# Single replacements in a minibinder against a bacterial DUF2380 domain-containing protein

Target sequence: MAARWLLPILVLAAGPAAAQTPVAVFPFELADTSGEAAPSSSHDARIALATDHLARKLEQSGRYRPVDLSPLAAEVAATAPRYDCGGCWLEVARKSGAELAVLPAVHKVSTLISTMDLWVADLRSGQYVAHVTGQIRGDTDTAWLRGVDFLVDERLLRQAPP

Starting binder sequence: MKFEPLVKINKELTTSDGRRFRLEGIPVLTAPLDGERYAKAIVVDLDDPDDPDPLMIAIDIDTLEVAEDPADFPEEIIEKLKEIIKERY

The two are predicted to dock like this:
Amino acid sequence: MAARWLLPILVLAAGPAAAQTPVAVFPFELADTSGEAAPSSSHDARIALATDHLARKLEQSGRYRPVDLSPLAAEVAATAPRYDCGGCWLEVARKSGAELAVLPAVHKVSTLISTMDLWVADLRSGQYVAHVTGQIRGDTDTAWLRGVDFLVDERLLRQAPP
Amino acid sequence: MKFEPLVKINKELTTSDGRRFRLEGIPVLTAPLDGERYAKAIVVDLDDPDDPDPLMIAIDIDTLEVAEDPADFPEEIIEKLKEIIKERY
């Protein structure tokens, strides 16, 4: 007679088996057509802040894994402005090992009105798989961070993953 | 991402049932990969005095497909915006 003592194994639920898609999150680009005078350095810090916030939100969603672009930093910087580099950002993103690229932009239209855009490109096909856009009010760190929150939470993540 | 300066328009748009809007301008965005152009119409609801924030309707200039609009935005106003875009771009 072997006494079988079955200890209850507490199985911590493993995270979902769904793969997190590796994404190359490019730095925000800013176009300021407002005619408003601004300190030369004030937007550089905000660009970095908003880019980092975007990457963190995508990662926290559980769908995406931002790749480290720091080994490519000089090549990434050389892609600006990305609309005018003959698609050079696509080849730089492909070097990162990502499957998707995220291309964020802000257009400061006036003192009060800006717009924000996120493009998502499939790096194998070279085609856009998502584009989300919205309006933000104000030229502040908080306005840009709220714009990122809105576009990620209420637009991009509401769509079926590509 | 190429952005053109805001072209101020200041044109009143009205639905058949009397809802009033003002088109303030149409900044244009050129997409970074394929050069697609998006008209970002900036519109104020003249019958909503409590929320001064403008609305944005994004329309592909070449296909006239709507990329983004506010929830329940009047289709009559979208059609008027498409006509203006066709004339200008």

The site lay mainly on the target's β-strands. It combined an aromatic region (Y83, W89, W119, Y128), an aliphatic patch (V109, I113) and a polar stretch (T115, D117, H131, T133, Q135), with R137 and R155 adding positive charge. The 89-residue binder met this surface with its strands and loops.

All structures and binding changes here are computational predictions rather than measurements. Each variant carried one replacement in the binder and was compared with the reference, the best design up to that point, which was initially the starting sequence.

## I42S

Binder I42, in strand 4, only grazed target I113. Once I42S was introduced, the design became a weaker binder in the prediction. The variant could not be placed reliably on the target, so its contacts were unknown. A small polar side chain was probably a poor match for the aliphatic patch.

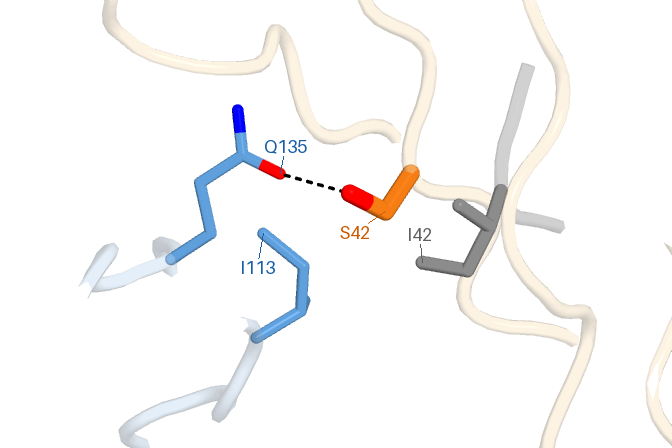
I42S near target I113 and Q135, with the old side chain in gray, the new one in orange and target residues in blue. The close-ups each come from a single predicted structure, whose polar contacts are dashed; the text counts only contacts that most of the models share.

## P5Q

Binder P5, in the N-terminal loop, made marginal contact with target T33. Computationally, the binder carrying P5Q bound comparably to the reference, which stayed unchanged. Glutamine rested more fully against T33, but that extra contact apparently counted for little.

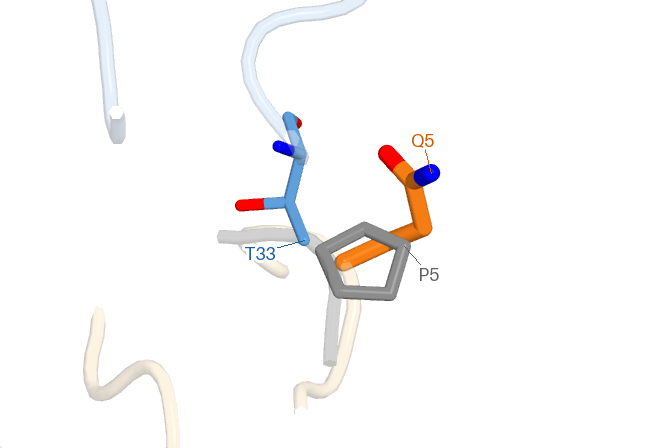
P5Q beside target T33.

## F3T

In the same loop, binder F3 lay against target A31 and H107. According to the model, F3T likely had no effect on binding, and it was not kept. Threonine gave up the ring's contacts and just brushed target T33, while binder I42 settled against target I113. That gain may have offset the loss, or the ring may have contributed little.

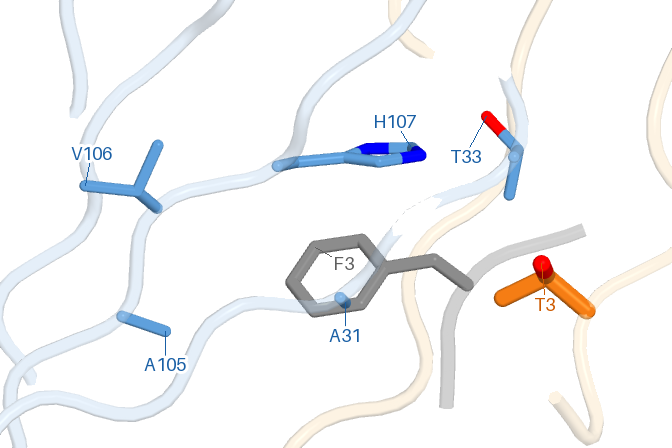
F3T with target A31, T33, A105 and H107.

## K40S

Binder K40, in strand 4, packed against and hydrogen-bonded to target T115 and formed a salt bridge with target D117. With K40S in place, predicted binding became weaker. No dependable pose emerged, but serine is short and uncharged and presumably could not replace lysine's pairing with D117.

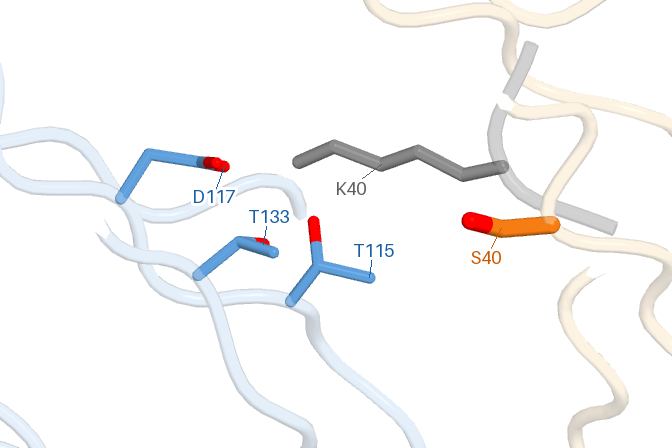
K40S with target T115, D117 and T133.

## M1L

The binder's N-terminal M1 nestled against target Y83, A105 and W119. In the computation, the M1L variant bound about as well as the reference and was not adopted. Leucine kept the packing against Y83 and W119, lost A105 and made a backbone-to-backbone hydrogen bond with Y83. One hydrophobic side chain seemed able to stand in for the other.

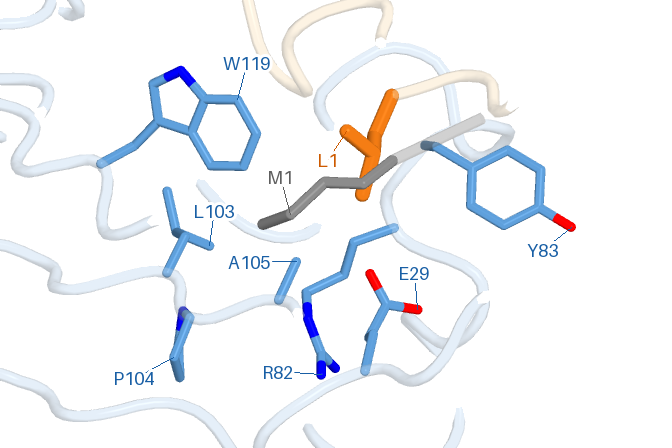
M1L among target residues including Y83, A105 and W119.

## A58T

Binder A58, in strand 5, lay just within reach of target T133. The model suggested that A58T left binding unchanged, so alanine stayed. Threonine touched T133 just as lightly, and its added hydroxyl and methyl groups appeared to find no useful partner.

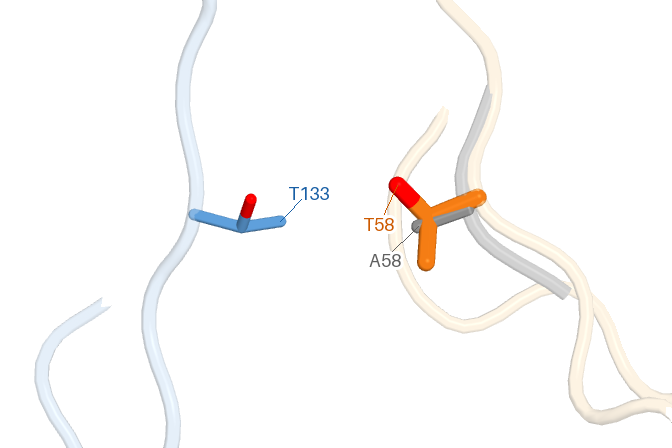
A58T beside target T133.

## M1H

This variant put histidine in place of binder M1, which contacted target Y83, A105 and W119. Once M1H was introduced, the binder was predicted to be neither tighter nor weaker, and methionine was retained. Histidine lost that packing and only skimmed target D84. Together with M1L, this suggested that the first side chain mattered less than its contacts implied.

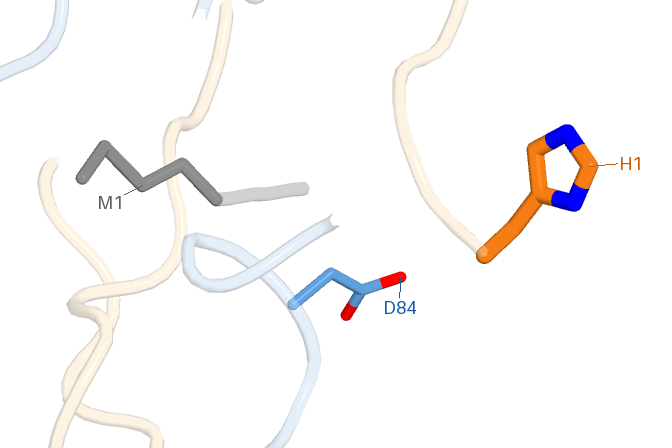
M1H near target D84, with the old binder laid onto the new pose.

## I42F

Phenylalanine replaced binder I42, which had only glancing contact with target I113. Computationally, the binder carrying I42F bound far more favorably than the reference and took its place. The ring packed against target V109, I113 and T115. It probably filled space that isoleucine left open and buried the nonpolar patch, which would also fit the poorer result with serine.

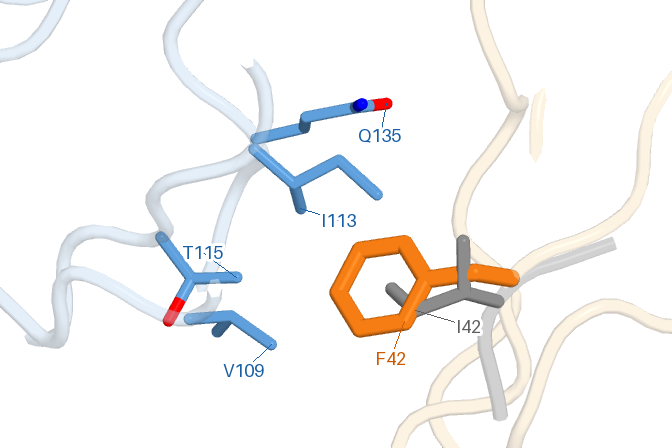
I42F with target V109, I113, T115 and Q135.

## K40M

In the I42F reference, binder K40 still had its hydrogen bond and packing with target T115 and its salt bridge with target D117. From what the model said, K40M likely diminished binding. Methionine preserved the packing on T115 but none of the polar interactions, although binder Y38 gained contact with target W119. Since both serine and the much longer methionine fell short, lysine's charged tip was probably what mattered.

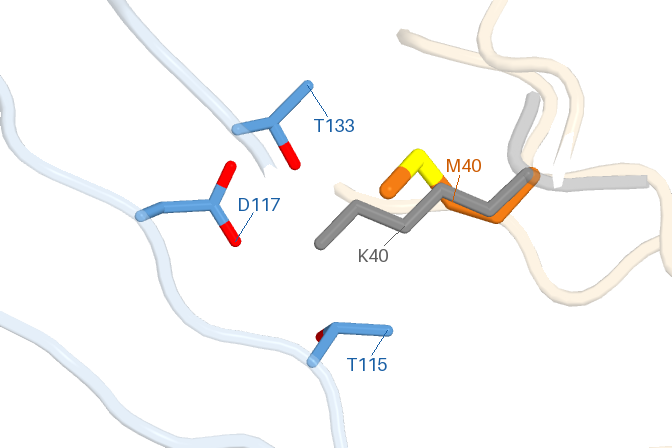
K40M with target T115, D117 and T133.

## P27D

Binder P27, a loop residue, lightly touched target H107 and V109 in the reference. Introducing P27D made the design a weaker binder in the model. Aspartate hydrogen-bonded to H107, but binder F42 lost its packing against V109, and binder D53 lost its salt bridge with target R137. A charge beside the aliphatic patch, or the loss of proline's rigidity, may have cost more than the new bond returned.

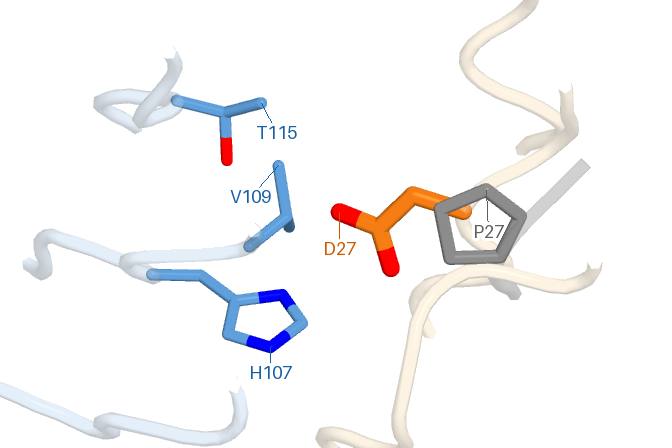
P27D with target H107, V109 and T115.

## L29K

Binder L29, in strand 3, rested on target W119. The computed binding of the L29K variant compared unfavorably with the reference. Lysine stayed against W119 and formed a salt bridge with target D117. Binder P32 also gained contact with target L103, and binder K40 a hydrogen bond to target T133. These gains did not explain the result. One possibility was the cost of stripping water from another positive charge where K40 already paired with D117.

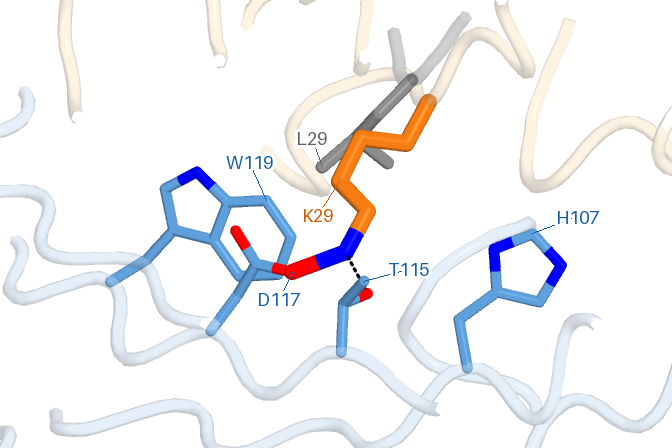
L29K with target H107, T115, D117 and W119.

## M56T

Binder M56, in strand 5, stretched across target T115, T133, G134 and Q135, with a backbone hydrogen bond to Q135. The model indicated that M56T likely diminished binding greatly. It gave no trustworthy arrangement of the complex. Glycine leaves room on a sheet's surface, and the short, branched threonine probably could not cover the area around G134 as flexible methionine did.

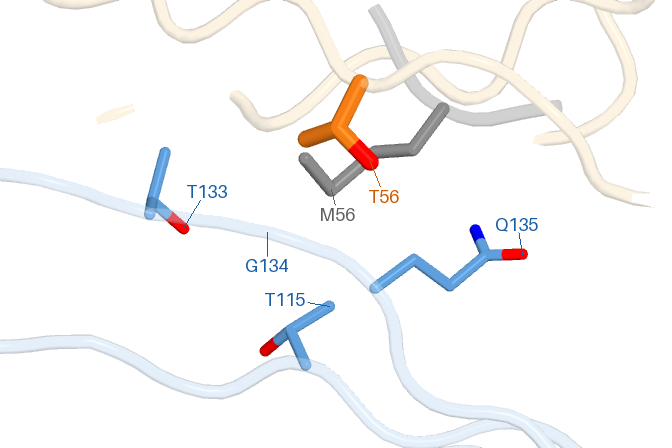
M56T with target T115, T133, G134 and Q135.

## Y38I

Binder Y38, in strand 4, leaned on target H131. Once Y38I was introduced, the design became a tighter binder in the prediction, making Y38I+I42F the reference. Isoleucine itself scarcely reached H131, but binder F3 gained packing against target W119, and binder K40 gained a hydrogen bond to target T133. The benefit may have been indirect, with a smaller, strand-favoring residue letting other parts of the binder sit better.

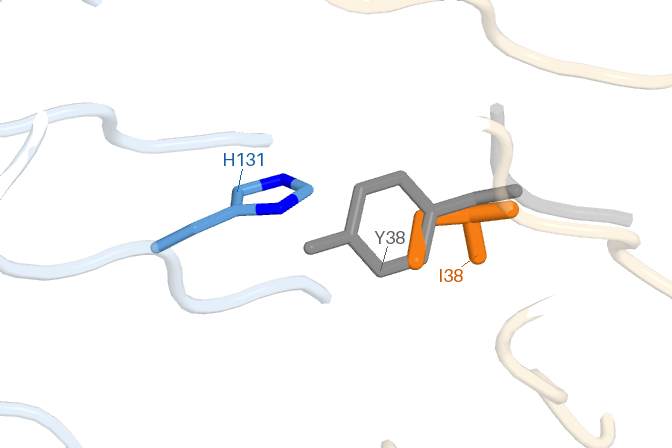
Y38I beside target H131.

## F42A

Binder F42 covered target V109, I113 and T115 in the new reference. Computationally, the binder carrying F42A bound far less favorably. Alanine made no lasting contact with the target. Binder F3 also lost target A105 and W119, and binder K40 lost its bond to target T133. New packing by binder P27, L29 and A31 did not compensate. Across serine, alanine, isoleucine and phenylalanine, the simplest reading was that this position needed enough hydrophobic bulk to reach the patch.

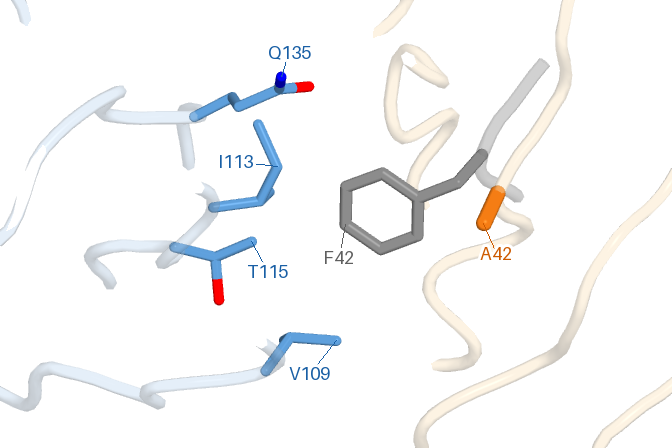
F42A with target V109, I113, T115 and Q135.

## P32D

Binder P32, in the loop after strand 3, sat against target Y83, W119 and Y128. By the model's account, P32D likely enhanced binding, and P32D+Y38I+I42F became the reference. Aspartate traded that packing for hydrogen bonds to target W89 and Y128, while binder D34 lost contact with Y128. Tryptophan's ring NH and tyrosine's hydroxyl can both donate hydrogen bonds, which may be why a carboxylate suited this aromatic region.

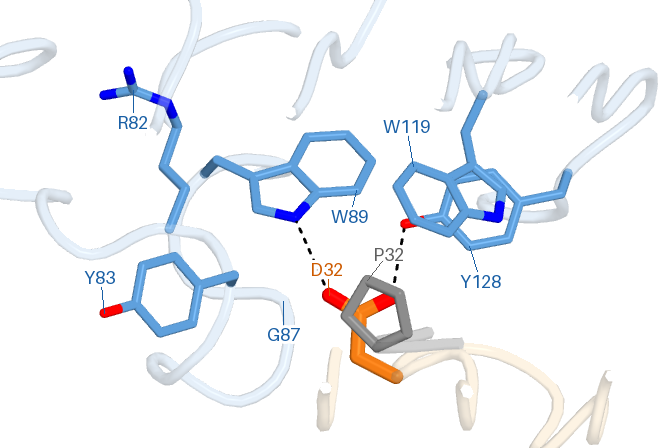
P32D among target residues including Y83, W89, W119 and Y128.

## K86R

Binder K86, in the helix, had no persistent contact with the target. With K86R introduced, predicted binding became neither tighter nor weaker, and lysine was kept. Arginine did not engage the target either, as might be expected of a conservative replacement outside the interface. Binder D32 lost its hydrogen bond to target W89, hinting that this bond alone did not account for the benefit of P32D.

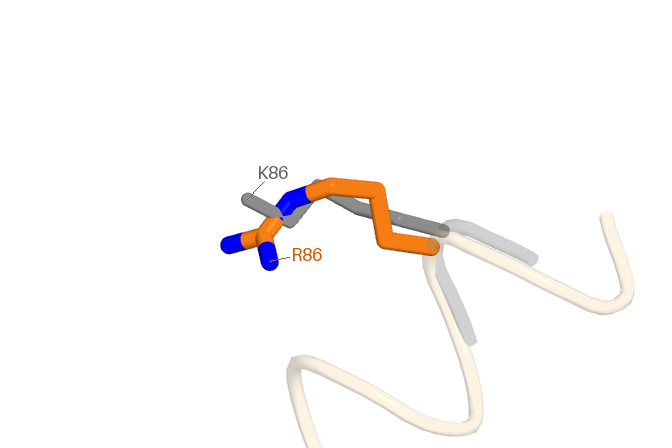
K86R, with no target residue close enough to be drawn.

## L29R

Arginine replaced binder L29, which still lay against target W119. In the computation, the L29R variant bound less favorably than the reference. Arginine kept the W119 contact and hydrogen-bonded to target H131. Binder M1 lost its packing on W119 and its backbone bond to target Y83, while binder K2 gained target Y83 and D84 and binder P27 gained target V109. As with lysine, a long cationic side chain seemed to suit this spot less well than leucine, even when it found a polar partner.

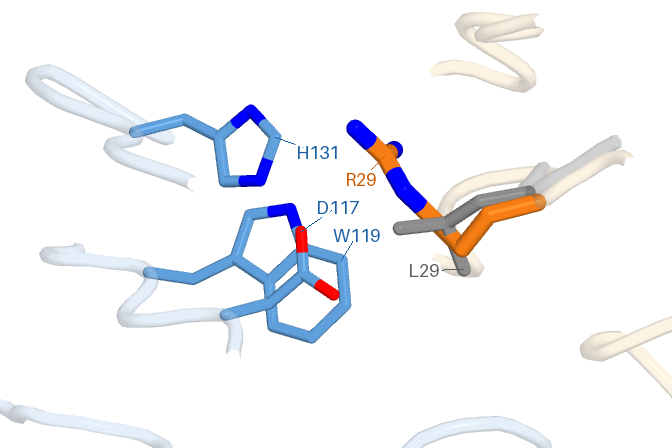
L29R with target D117, W119 and H131.

## P32D+Y38I+I42F

The best design overall carried P32D+Y38I+I42F. It was predicted to bind far better than the starting design, and its interface was modelled with confidence.

Final binder sequence: MKFEPLVKINKELTTSDGRRFRLEGIPVLTADLDGERIAKAFVVDLDDPDDPDPLMIAIDIDTLEVAEDPADFPEEIIEKLKEIIKERY

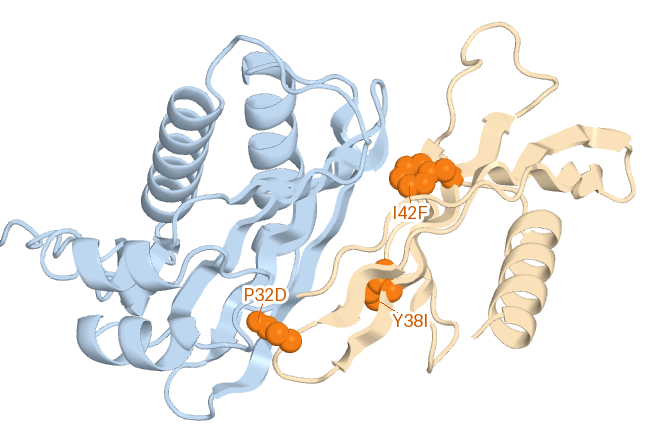
The whole final complex, with the target in pale blue, the binder in pale orange and the side chains that differ from the start as orange spheres.

## What the predictions favored

The predictions favored an interface built on binder positions 42, 56 and 40. Position 42 did best with a large hydrophobic ring against target I113 and T115. Position 56 preferred the long, flexible methionine over target G134 and Q135, although threonine was the only alternative tried. Position 40 called for lysine, whose charged tip could pair with target D117 and hydrogen-bond to the neighboring threonines.

Around that core, the model preferred aspartate at binder position 32 as a hydrogen-bond acceptor near target W89 and Y128, isoleucine over tyrosine at position 38, and nonpolar leucine at position 29 against target W119. The replacements tried at binder positions 1, 3, 5, 58 and 86 made little predicted difference.

The changes to avoid in the binder were small side chains at 42 or 56, loss of the charge at 40, a positive charge at 29 and aspartate in place of proline at 27. At 27 and 29, predicted binding fell despite a new hydrogen bond or salt bridge, so an added polar contact was not by itself a reason to keep a replacement.